User: An arginine on one of the target's helices, amid charged and greasy neighbours, marks the site for this antibody Fv. The target is a HigA2-like helix-turn-helix domain-containing protein from Comamonadaceae.

Target sequence: MAASSPTVHERARKTQMTILRALQEPGRQVALATSMGISESTVSRLKNDQLEQFSELLAHLGLKVVNQEMQCFPPDQIQALLTLSKVHLASIERPDQLVWE

Starting Fv: VH: DVQLQESGPSLVKPSQTLSLTCSVTGDSSTSILYSWIRKFPGNRLEYMGYVLLGRRIYYNPSLKSRISITRDTSKNQYYLDLNSVTTEDTATYYCANDLYGYWGQGTLVTVSA VL: DIVLTQSPATLSVTPGNSVSLSCRASQSVGNYLHWYQQKSHESPRLLIKYASTLESGIPSRFRGRGRGTRFRLSINSVETEDFGMYFCQQDDRDPFTFGGGTKLEIK

Co-folded model of the target and the binder:
């Protein structure tokens, strides 16, 4: 059965929550204000007054926000990992070698 | 830290409106989302709705015509109204905050004639 | 609505042993699945957020894994304080939904 696609509203909610969670960390709003060269009240206004509409904008554009630490791998690396996994699977002779956690 | 406390009547008659208050104390300056959740007899949990920063409100469609969630920012309180209740609305009602990491103690509401 | 099916409904275990609880979603929820514990006469307590991230203050004997439609909560060396109800919950799709729960009880 094919899964239904998330609605624009659901994607906007997730984007808004992702950004709000990042701002929730202790000291993050103060640090952001300092690094951006703006007041803490301006950061709060961006969060409370503008973020919702911007999140809707991104969702309507088909864009999403991910943590910068997310990694993209070159196709060669993915192919190498698949090749190594295939070699390992070819060595499996018993069902218990596929112990599932 | 944030603390939440549910309050309201423990007994409501059928067809009446169930009204509950979630009082928030402690440092809520970074809070982003408040939710109402209820637990029926038999351990079934139902998500009723949420308020995201007081602007984005969502109601579970199963409750859409009967539910209202509102807030009073000056009192740091969130309110649940559930209209036209029946005995099937008997449950323990919880408010929760910040992706469900902070829960109130819960308040049992019995709907009975 | 996304249906979360938890199994087993009841799990009896002797303290010191390890257990694994299952949650299956009717369609993919990515990693938007969270685990809660509810002991008798207490409010639910968040254990694991986003499938595998341990909530602050939760003992490291709790571990979550999974993505998409299949999720598991493992408890290594169950302690007497761990007995109670365990619920999975998804917030990927509206409405947010909970699983039916697994009761962890002393053998």
């Amino acid at each position: 059965m094919a899964a239904s696609s998330p609605t624009v509203h659901e994607r906007a909610r997730k984007t808004q929550m992702t950004i709000l969670r990042a701002l929730q960390e202790p000291g993050r709003q103060v640090a952001l204000a300092t690094s951006m060269g703006i007041s803490e009240s301006t950061v709060s206004r961006l969060k409370n007054d503008q973020l919702e509409q911007f999140s809707e904008l991104l969702a309507h554009l088909g864009l999403k926000v991910v943590n910068q630490e997310m990694q993209c791998f070159p196709p060669d690396q993915i192919q190498a990992l698949l090749t190594l996994s295939k070699v390992h699977l070819a060595s499996i002779e018993r069902p218990d070698q596929l112990v599932w956690e | 830290d944030v603390q939440l406390q549910e309050s309201g009547p423990s007994l409501v008659k059928p067809s009446q409106t169930l009204s509950l208050t979630c009082s928030v104390t402690g440092d809520s300056s970074t809070s982003i989302l408040y939710s109402w959740i209820r637990k029926f007899p038999g351990n079934r949990l139902e998500y009723m709705g949420y308020v995201l920063l007081g602007r984005r409100i969502y109601y579970n469609p199963s409750l859409k015509s009967r539910i209202s969630i509102t807030r009073d920012t000056s009192k740091n309180q969130y309110y649940l109204d559930l209209n036209s209740v029946t005995t099937e609305d008997t449950a323990t009602y919880y408010c929760a905050n910040d992706l469900y990491g902070y829960w109130g103690q819960g308040t049992l509401v019995t709907v009975s004639a | 609505d996304i249906v979360l099916t938890q199994s087993p409904a009841t799990l009896s275990v002797t303290p010191g042993n390890s257990v694994s609880l299952s949650c299956r979603a009717s369609q993919s929820v990515g990693n938007y699945l969270h685990w809660y514990q509810q002991k008798s006469h207490e409010s639910p307590r968040l254990l694991i957020k986003y499938a595998s991230t341990l909530e602050s203050g939760i003992p490291s004997r709790f571990r979550g894994r999974g993505r998409g439609t299949r999720f598991r909560l493992s408890i290594n060396s169950v302690e007497t304080e761990d007995f109670g109800m365990y619920f999975c919950q998804q917030d990927d799709r509206d409405p947010f939904t909970f699983g039916g729960g697994t009761k962890l009880e002393i053998k």

How does the Fv sit on it?

Expert: All structures and binding outcomes here are computed, not measured. Numbering is sequential along each chain; binder residues carry VH or VL, and unprefixed residues are the target's.

That arginine, Arg13, lies among VH Tyr50, VL Asp94 and VL Phe96. VL CDR3 also meets Glu10 and Lys14, while VH covers Met17 and Leu20 and reaches Glu52. This design is the baseline until a candidate outperforms it.

User: Is VH p.Thr30Met + VL p.Asp94Thr + VL p.Phe96His a stronger binder, a weaker one, or no change?

Expert: A weaker binder, by prediction. In the baseline, VH Thr30 rests on Gln24, while VL Asp94 forms a salt bridge with Arg13 and VL Phe96 lies against it. The candidate has no reliable pose, but removing both a countercharge and a hydrophobic wall from Arg13 may be costly.

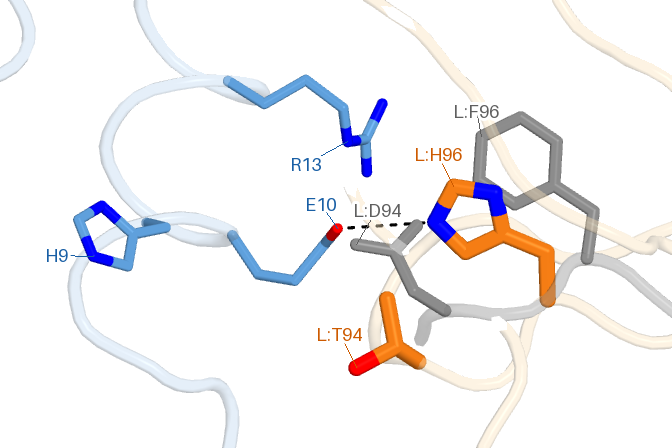
VL p.Asp94Thr + VL p.Phe96His near His9, Glu10 and Arg13, with old side chains gray, new ones orange and target residues blue. The close-ups each come from a single predicted structure, whose polar contacts are dashed; the text follows the consensus of the predictions, so the two can differ.

User: Is VH p.Leu99Phe + VL p.Asp91Pro + VL p.Asp94Gly favourable for binding?

Expert: No, it is predicted to be very unfavourable, and its placement is uncertain. VH Leu99 normally leans on Arg21, and the VL Asp91 backbone hydrogen-bonds to Arg13. Proline could distort that backbone, while glycine cannot supply the charge of VL Asp94.

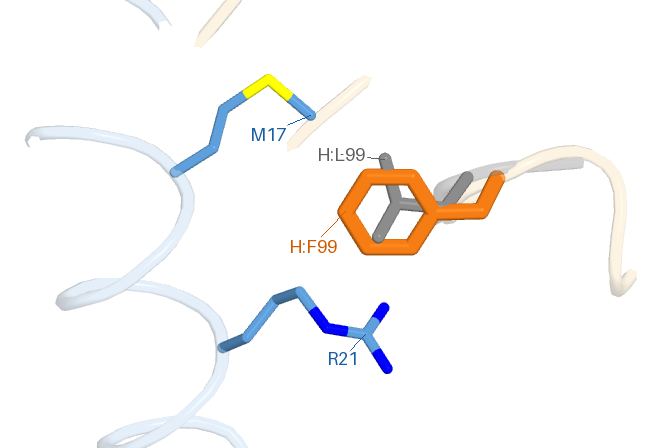
VH p.Leu99Phe near Met17 and Arg21, overlaid on the baseline pose.

User: Would VH p.Ile32Tyr + VH p.Leu53Phe + VH p.Leu99Gln disrupt binding?

Expert: No, predicted binding looks undisturbed, and the baseline stays. Both aromatics keep their predecessors' contact with Leu20, VH Tyr32 adding Met17, Arg21 and Gln24, and VH Phe53 adding Lys47 and Asn48. However, VH Gln99 only grazes Met17 and Arg21, and VH Leu33 leaves Met17. Gains and losses may cancel.

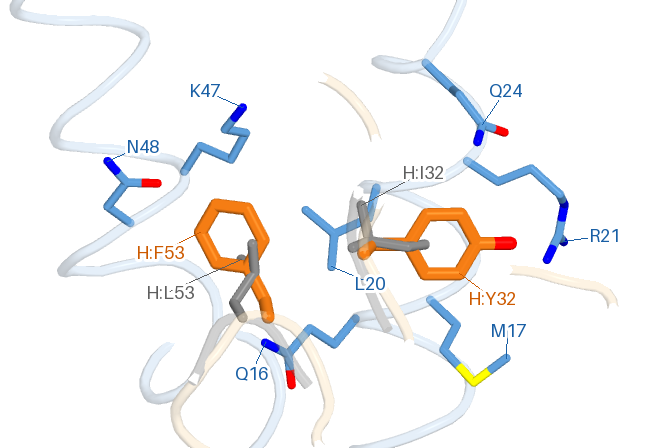
VH p.Ile32Tyr + VH p.Leu53Phe among Met17, Leu20, Arg21, Gln24, Lys47 and Asn48.

User: Does VL p.Tyr32Asn + VL p.Arg93Ser + VL p.Asp94Pro favour or disfavour binding?

Expert: It strongly disfavours binding in the model, and no dependable pose emerges. The baseline's VL Tyr32 covers Lys14, and VL Arg93 pairs with Glu10 and hydrogen-bonds to Ser4 and Ser5. With VL Asp94 also gone, the loop probably no longer matches the opposite charges of Glu10 and Arg13.

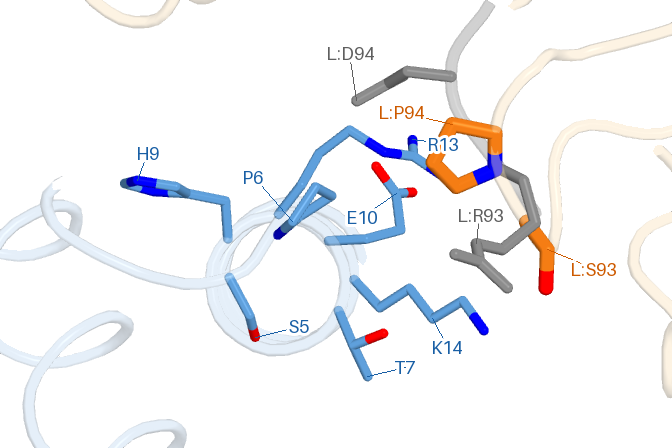
VL p.Arg93Ser + VL p.Asp94Pro near Ser5, Pro6, Glu10 and Arg13.

User: How would you class VH p.Leu53Asn + VL p.Ser28Leu + VL p.Asp94His: stronger, weaker or unchanged?

Expert: Weaker, as computed, with the pose unresolved. VL Ser28 has no stable contact to lose. Likelier causes are a polar asparagine where leucine meets the greasy Leu20, and another loss of the acid beside Arg13.

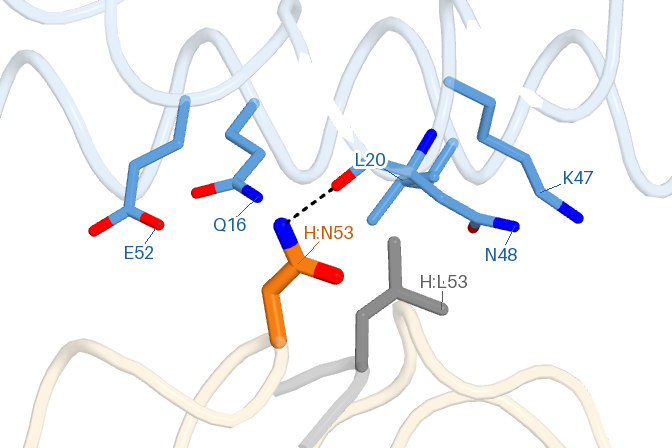
VH p.Leu53Asn near Gln16, Leu20, Lys47 and Asn48.

User: Is VH p.Arg56Ser + VL p.Tyr32Glu + VL p.Ser52Thr a favourable change?

Expert: It is predicted to be neutral and is not kept. VH Arg56 bridges to Glu52 and Glu56 and hydrogen-bonds to His9 and Gln16; serine just hydrogen-bonds to Glu52. VL Glu32 hardly reaches Lys14, VL position 52 stays off the target, and VH Asp98 loses its bond to Gln24. The arginine's network seems dispensable.

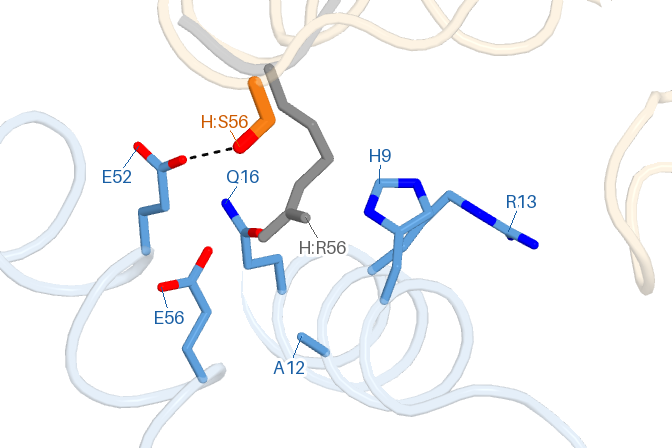
VH p.Arg56Ser near His9, Gln16, Glu52 and Glu56.

User: Would VH p.Arg55Gly + VH p.Arg56Ser + VH p.Asp98Met disrupt binding?

Expert: No, it enhances predicted binding and becomes the baseline. The arginines' salt bridges to Asp49, Glu52 and Glu56 go, and VH Met98 trades the Gln24 hydrogen bond for a light touch on Met17. The pose shifts: Glu52 now bonds to the backbone of VH Gly54 and VH Ser56, plus the serine side chain, and VH Leu52 moves from Gln16 and Met17 onto Arg13. Smaller residues may let CDR2 settle closer, though no single mutation can take the credit.

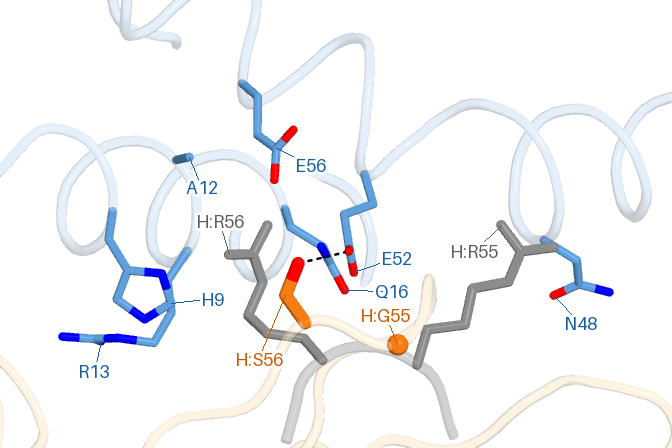
VH p.Arg55Gly + VH p.Arg56Ser near Arg13, Asn48, Glu52 and Glu56.

User: Comment on whether VH p.Leu53Ile + VL p.Asp91Gly favours binding.

Expert: It favours binding in the prediction, and both mutations are carried forward. VH Ile53 retains the leucine's backbone bonds to Gln16 and Glu52 and its contacts with Leu20, Lys47 and Asn48, and now also presses on Gln16. VL Gly91 keeps the backbone bond to Arg13, which needs no side chain. A snugger fit may outweigh a lost hydrogen bond between VL Tyr50 and Arg21.

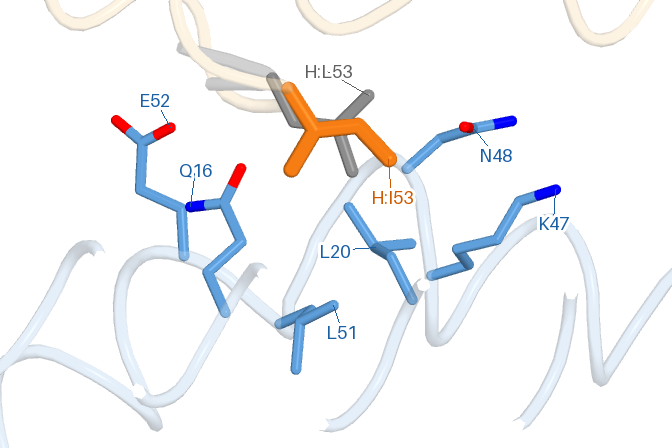
VH p.Leu53Ile among Gln16, Leu20, Lys47, Asn48 and Glu52.

User: Stronger, weaker or no change for VH p.Tyr50Thr + VL p.Tyr50Asp + VL p.Asp92Gln?

Expert: Much weaker, by prediction, with no trustworthy pose. In the baseline, VH Tyr50 hydrogen-bonds to His9 and Arg13, VL Tyr50 lies along Arg21, and VL Asp92 pairs with Lys14. Losing both rings and that charge plausibly leaves these basic side chains poorly held.

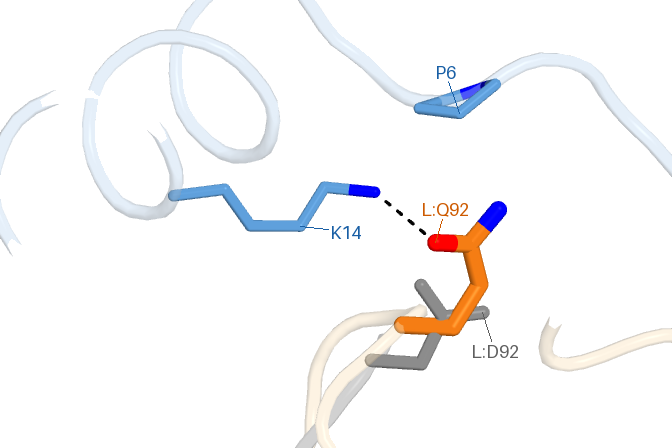
VL p.Asp92Gln near Pro6 and Lys14.

User: Is VH p.Leu33Val + VL p.Ser52Thr favourable?

Expert: Neither favourable nor harmful in the model, so the baseline stands. The shorter valine only skims Met17 and Leu20, where leucine sits firmly, and VL Thr52 stays clear of the target. A new backbone bond from VH Ser29 to Lys47 may offset small losses at Glu52 and Gln24.

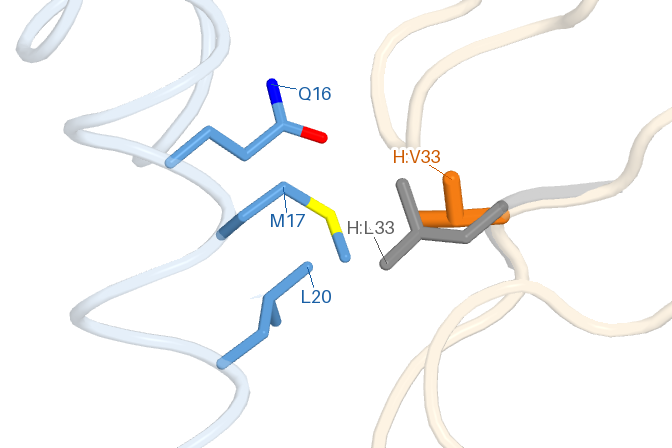
VH p.Leu33Val near Gln16, Met17 and Leu20.

User: Would VL p.Asp92Glu + VL p.Asp94Thr disrupt binding?

Expert: Yes, predicted binding is severely disrupted, and the Fv cannot be placed with confidence. The aspartates pair with Lys14 and Arg13, respectively. Glutamate keeps the charge but lengthens the reach, while threonine drops the charge; either or both could be responsible.

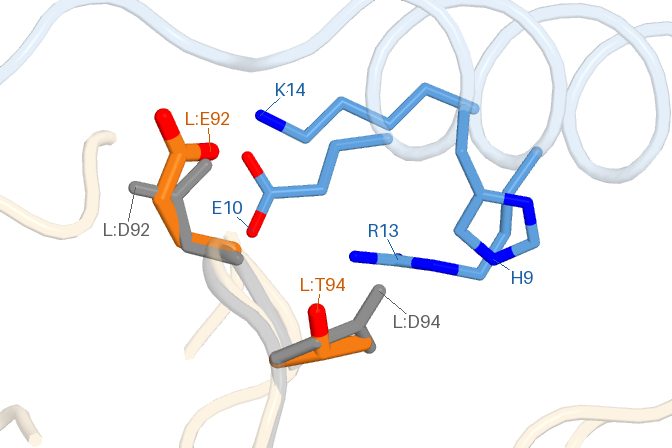
VL p.Asp92Glu + VL p.Asp94Thr near Glu10, Arg13 and Lys14, overlaid on the baseline pose.

User: Does VH p.Ile53Pro + VL p.Tyr32Gly favour or disfavour binding?

Expert: It disfavours binding, as modelled. Proline, which has no amide hydrogen, loses the isoleucine's backbone bonds to Gln16 and Glu52 and only brushes Leu20. VL Gly32 leaves Lys14 uncovered, and the VL Asp92 backbone lets go of that lysine too. Both chains appear to loosen.

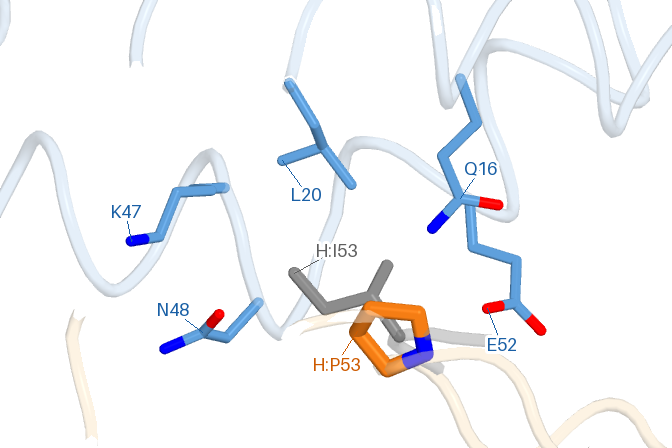
VH p.Ile53Pro near Gln16, Leu20, Asn48 and Glu52.

User: Sort VH p.Ser29Ile + VH p.Tyr58Ser + VL p.Asp92Ile as stronger, weaker or unchanged.

Expert: Far weaker, by prediction, with the pose in doubt. VH Ser29 and VH Tyr58 make only glancing contact with Lys47 and His9. Suspicion therefore falls on VL Ile92, a hydrocarbon replacing the charged partner of Lys14.

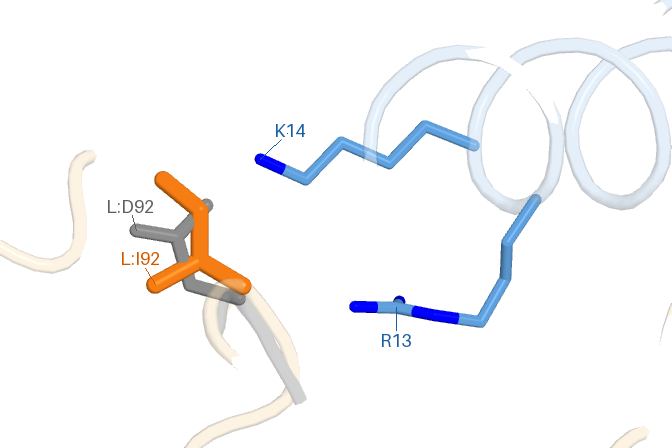
VL p.Asp92Ile near Arg13 and Lys14, overlaid on the baseline pose.

User: Is VL p.Tyr50Glu + VL p.Asp92Trp favourable for binding?

Expert: No, it is computed to be unfavourable. VL Glu50 keeps contact with Arg21 and adds a salt bridge. VL Trp92 lies against Pro6 and Lys14 but gives up the Lys14 salt bridge and the backbone bond to Arg13. The new contacts apparently do not repay those losses.

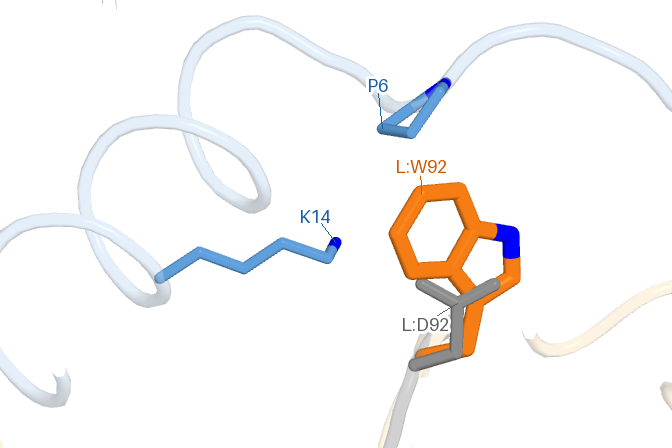
VL p.Asp92Trp beside Pro6 and Lys14.

User: Would VH p.Tyr50Glu + VH p.Ser56His disrupt binding?

Expert: Yes, badly, according to the prediction. VH Glu50 gains a salt bridge to Arg13 but lacks the tyrosine's packing and hydrogen bonds. VH His56 loses the serine's bonds to Glu52, while VH Leu52 leaves Arg13 and VH Ile53 loses its bond to Gln16. Shape seems to matter more here than added charge.

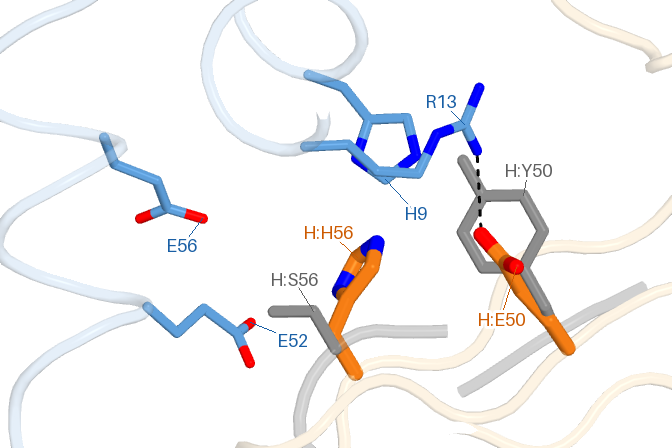
VH p.Tyr50Glu + VH p.Ser56His near His9, Arg13, Glu52 and Glu56.

User: Comment on VL p.Gly91Ser + VL p.Arg93Pro: does it favour binding?

Expert: It heavily disfavours predicted binding, leaving no reliable pose. Proline cannot reproduce the links from VL Arg93 to Glu10, Ser4 and Ser5, and may bend the loop. Serine's effect on the backbone bond to Arg13 is unknown.

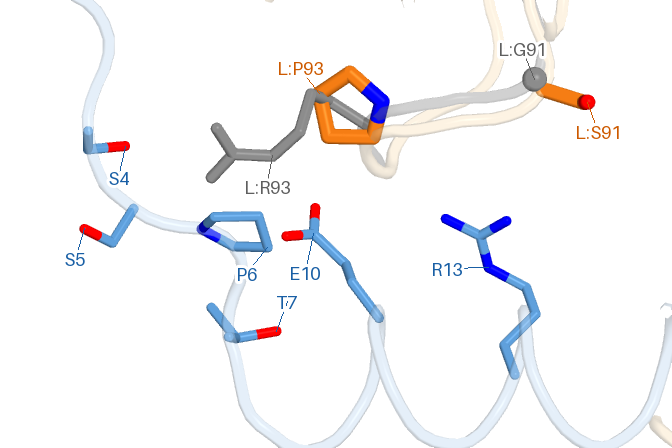
VL p.Gly91Ser + VL p.Arg93Pro near Ser4, Ser5, Glu10 and Arg13, overlaid on the baseline pose.

User: Is VH p.Ile32Ser + VH p.Leu33Val + VL p.Gly30Asp stronger, weaker or unchanged?

Expert: A stronger binder, by prediction, and the new baseline. Both VH positions give up Leu20, though valine holds Met17, and VL Asp30 makes no lasting contact. VL Tyr50 regains its hydrogen bond to Arg21, while the VH Ser56 side chain releases Glu52. These contacts do not readily explain the gain.

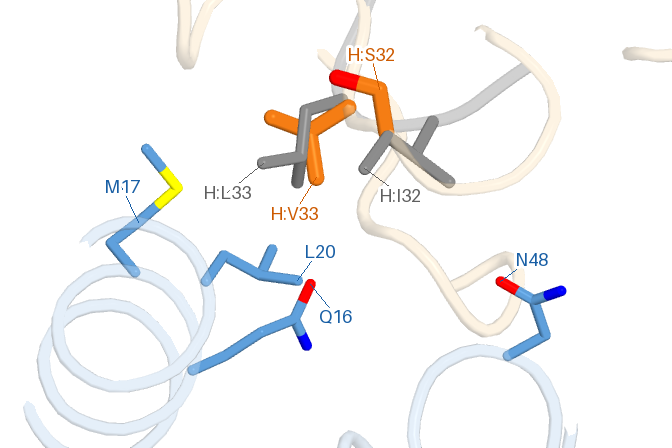
VH p.Ile32Ser + VH p.Leu33Val near Gln16, Met17 and Leu20.

User: Is VH p.Gly54Arg + VL p.Gly91Trp a favourable change?

Expert: No, it is modelled as very unfavourable. Both keep the glycines' backbone bonds, with VH Arg54 also reaching Asp49 and VL Trp91 meeting Lys14 and Met17. Yet VH Leu52 leaves Arg13 and Gln16, and VH Ile53 loses its bond to Gln16. The bulk may push CDR2 out of position.

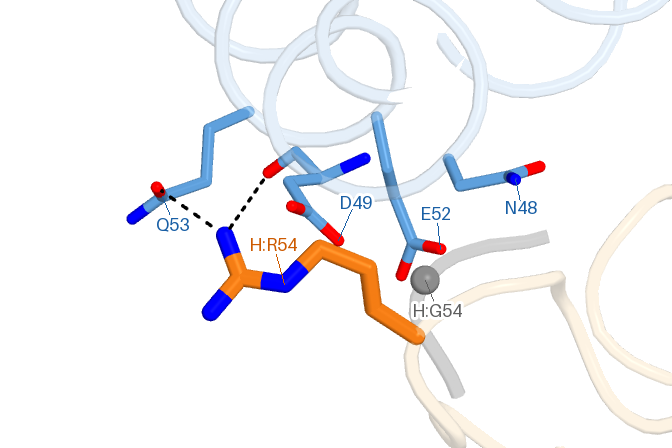
VH p.Gly54Arg near Asn48, Asp49 and Glu52.

User: Which design is best overall?

Expert: The current baseline, which has a confidently modelled interface and is predicted to bind far better than the start. It carries VH p.Ile32Ser + VH p.Leu33Val + VH p.Leu53Ile + VH p.Arg55Gly + VH p.Arg56Ser + VH p.Asp98Met + VL p.Gly30Asp + VL p.Asp91Gly.

Final Fv: VH: DVQLQESGPSLVKPSQTLSLTCSVTGDSSTSSVYSWIRKFPGNRLEYMGYVLIGGSIYYNPSLKSRISITRDTSKNQYYLDLNSVTTEDTATYYCANMLYGYWGQGTLVTVSA VL: DIVLTQSPATLSVTPGNSVSLSCRASQSVDNYLHWYQQKSHESPRLLIKYASTLESGIPSRFRGRGRGTRFRLSINSVETEDFGMYFCQQGDRDPFTFGGGTKLEIK

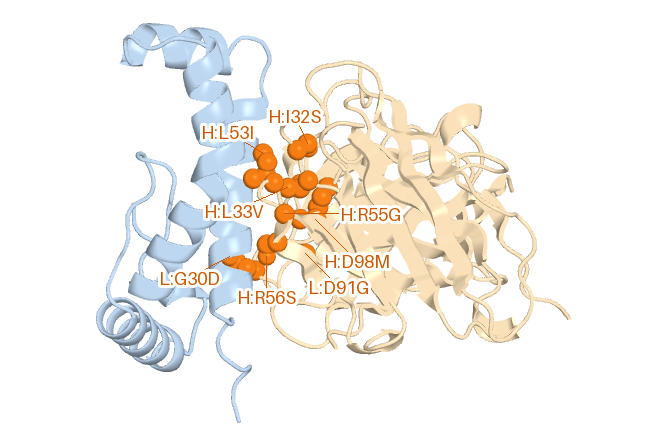
The final complex, with the target pale blue, the binder pale orange and the side chains that differ from the start as orange spheres.

User: What does this target want from a binder?

Expert: The predictions favour an acid, base, acid run of VL Asp92, VL Arg93 and VL Asp94, facing Lys14, Glu10 and Arg13. Every candidate altering it fares worse, although always with more than one mutation. They also favour aromatics against the basic side chains: VH Tyr50 and VL Phe96 at Arg13, and VL Tyr50 at Arg21.

In VH CDR2, they favour hydrophobic VH Leu52 and VH Ile53, followed by small residues at VH positions 54 to 56 that let the backbone meet Glu52. VH Val33, VH Met98 and VH Leu99 give Met17 nonpolar company, and glycine suits VL position 91.

The predictions argue against proline in these CDR2 and CDR3 contact loops, bulk in place of VH Gly54 and VL Gly91, and trading a well-seated tyrosine for a salt bridge.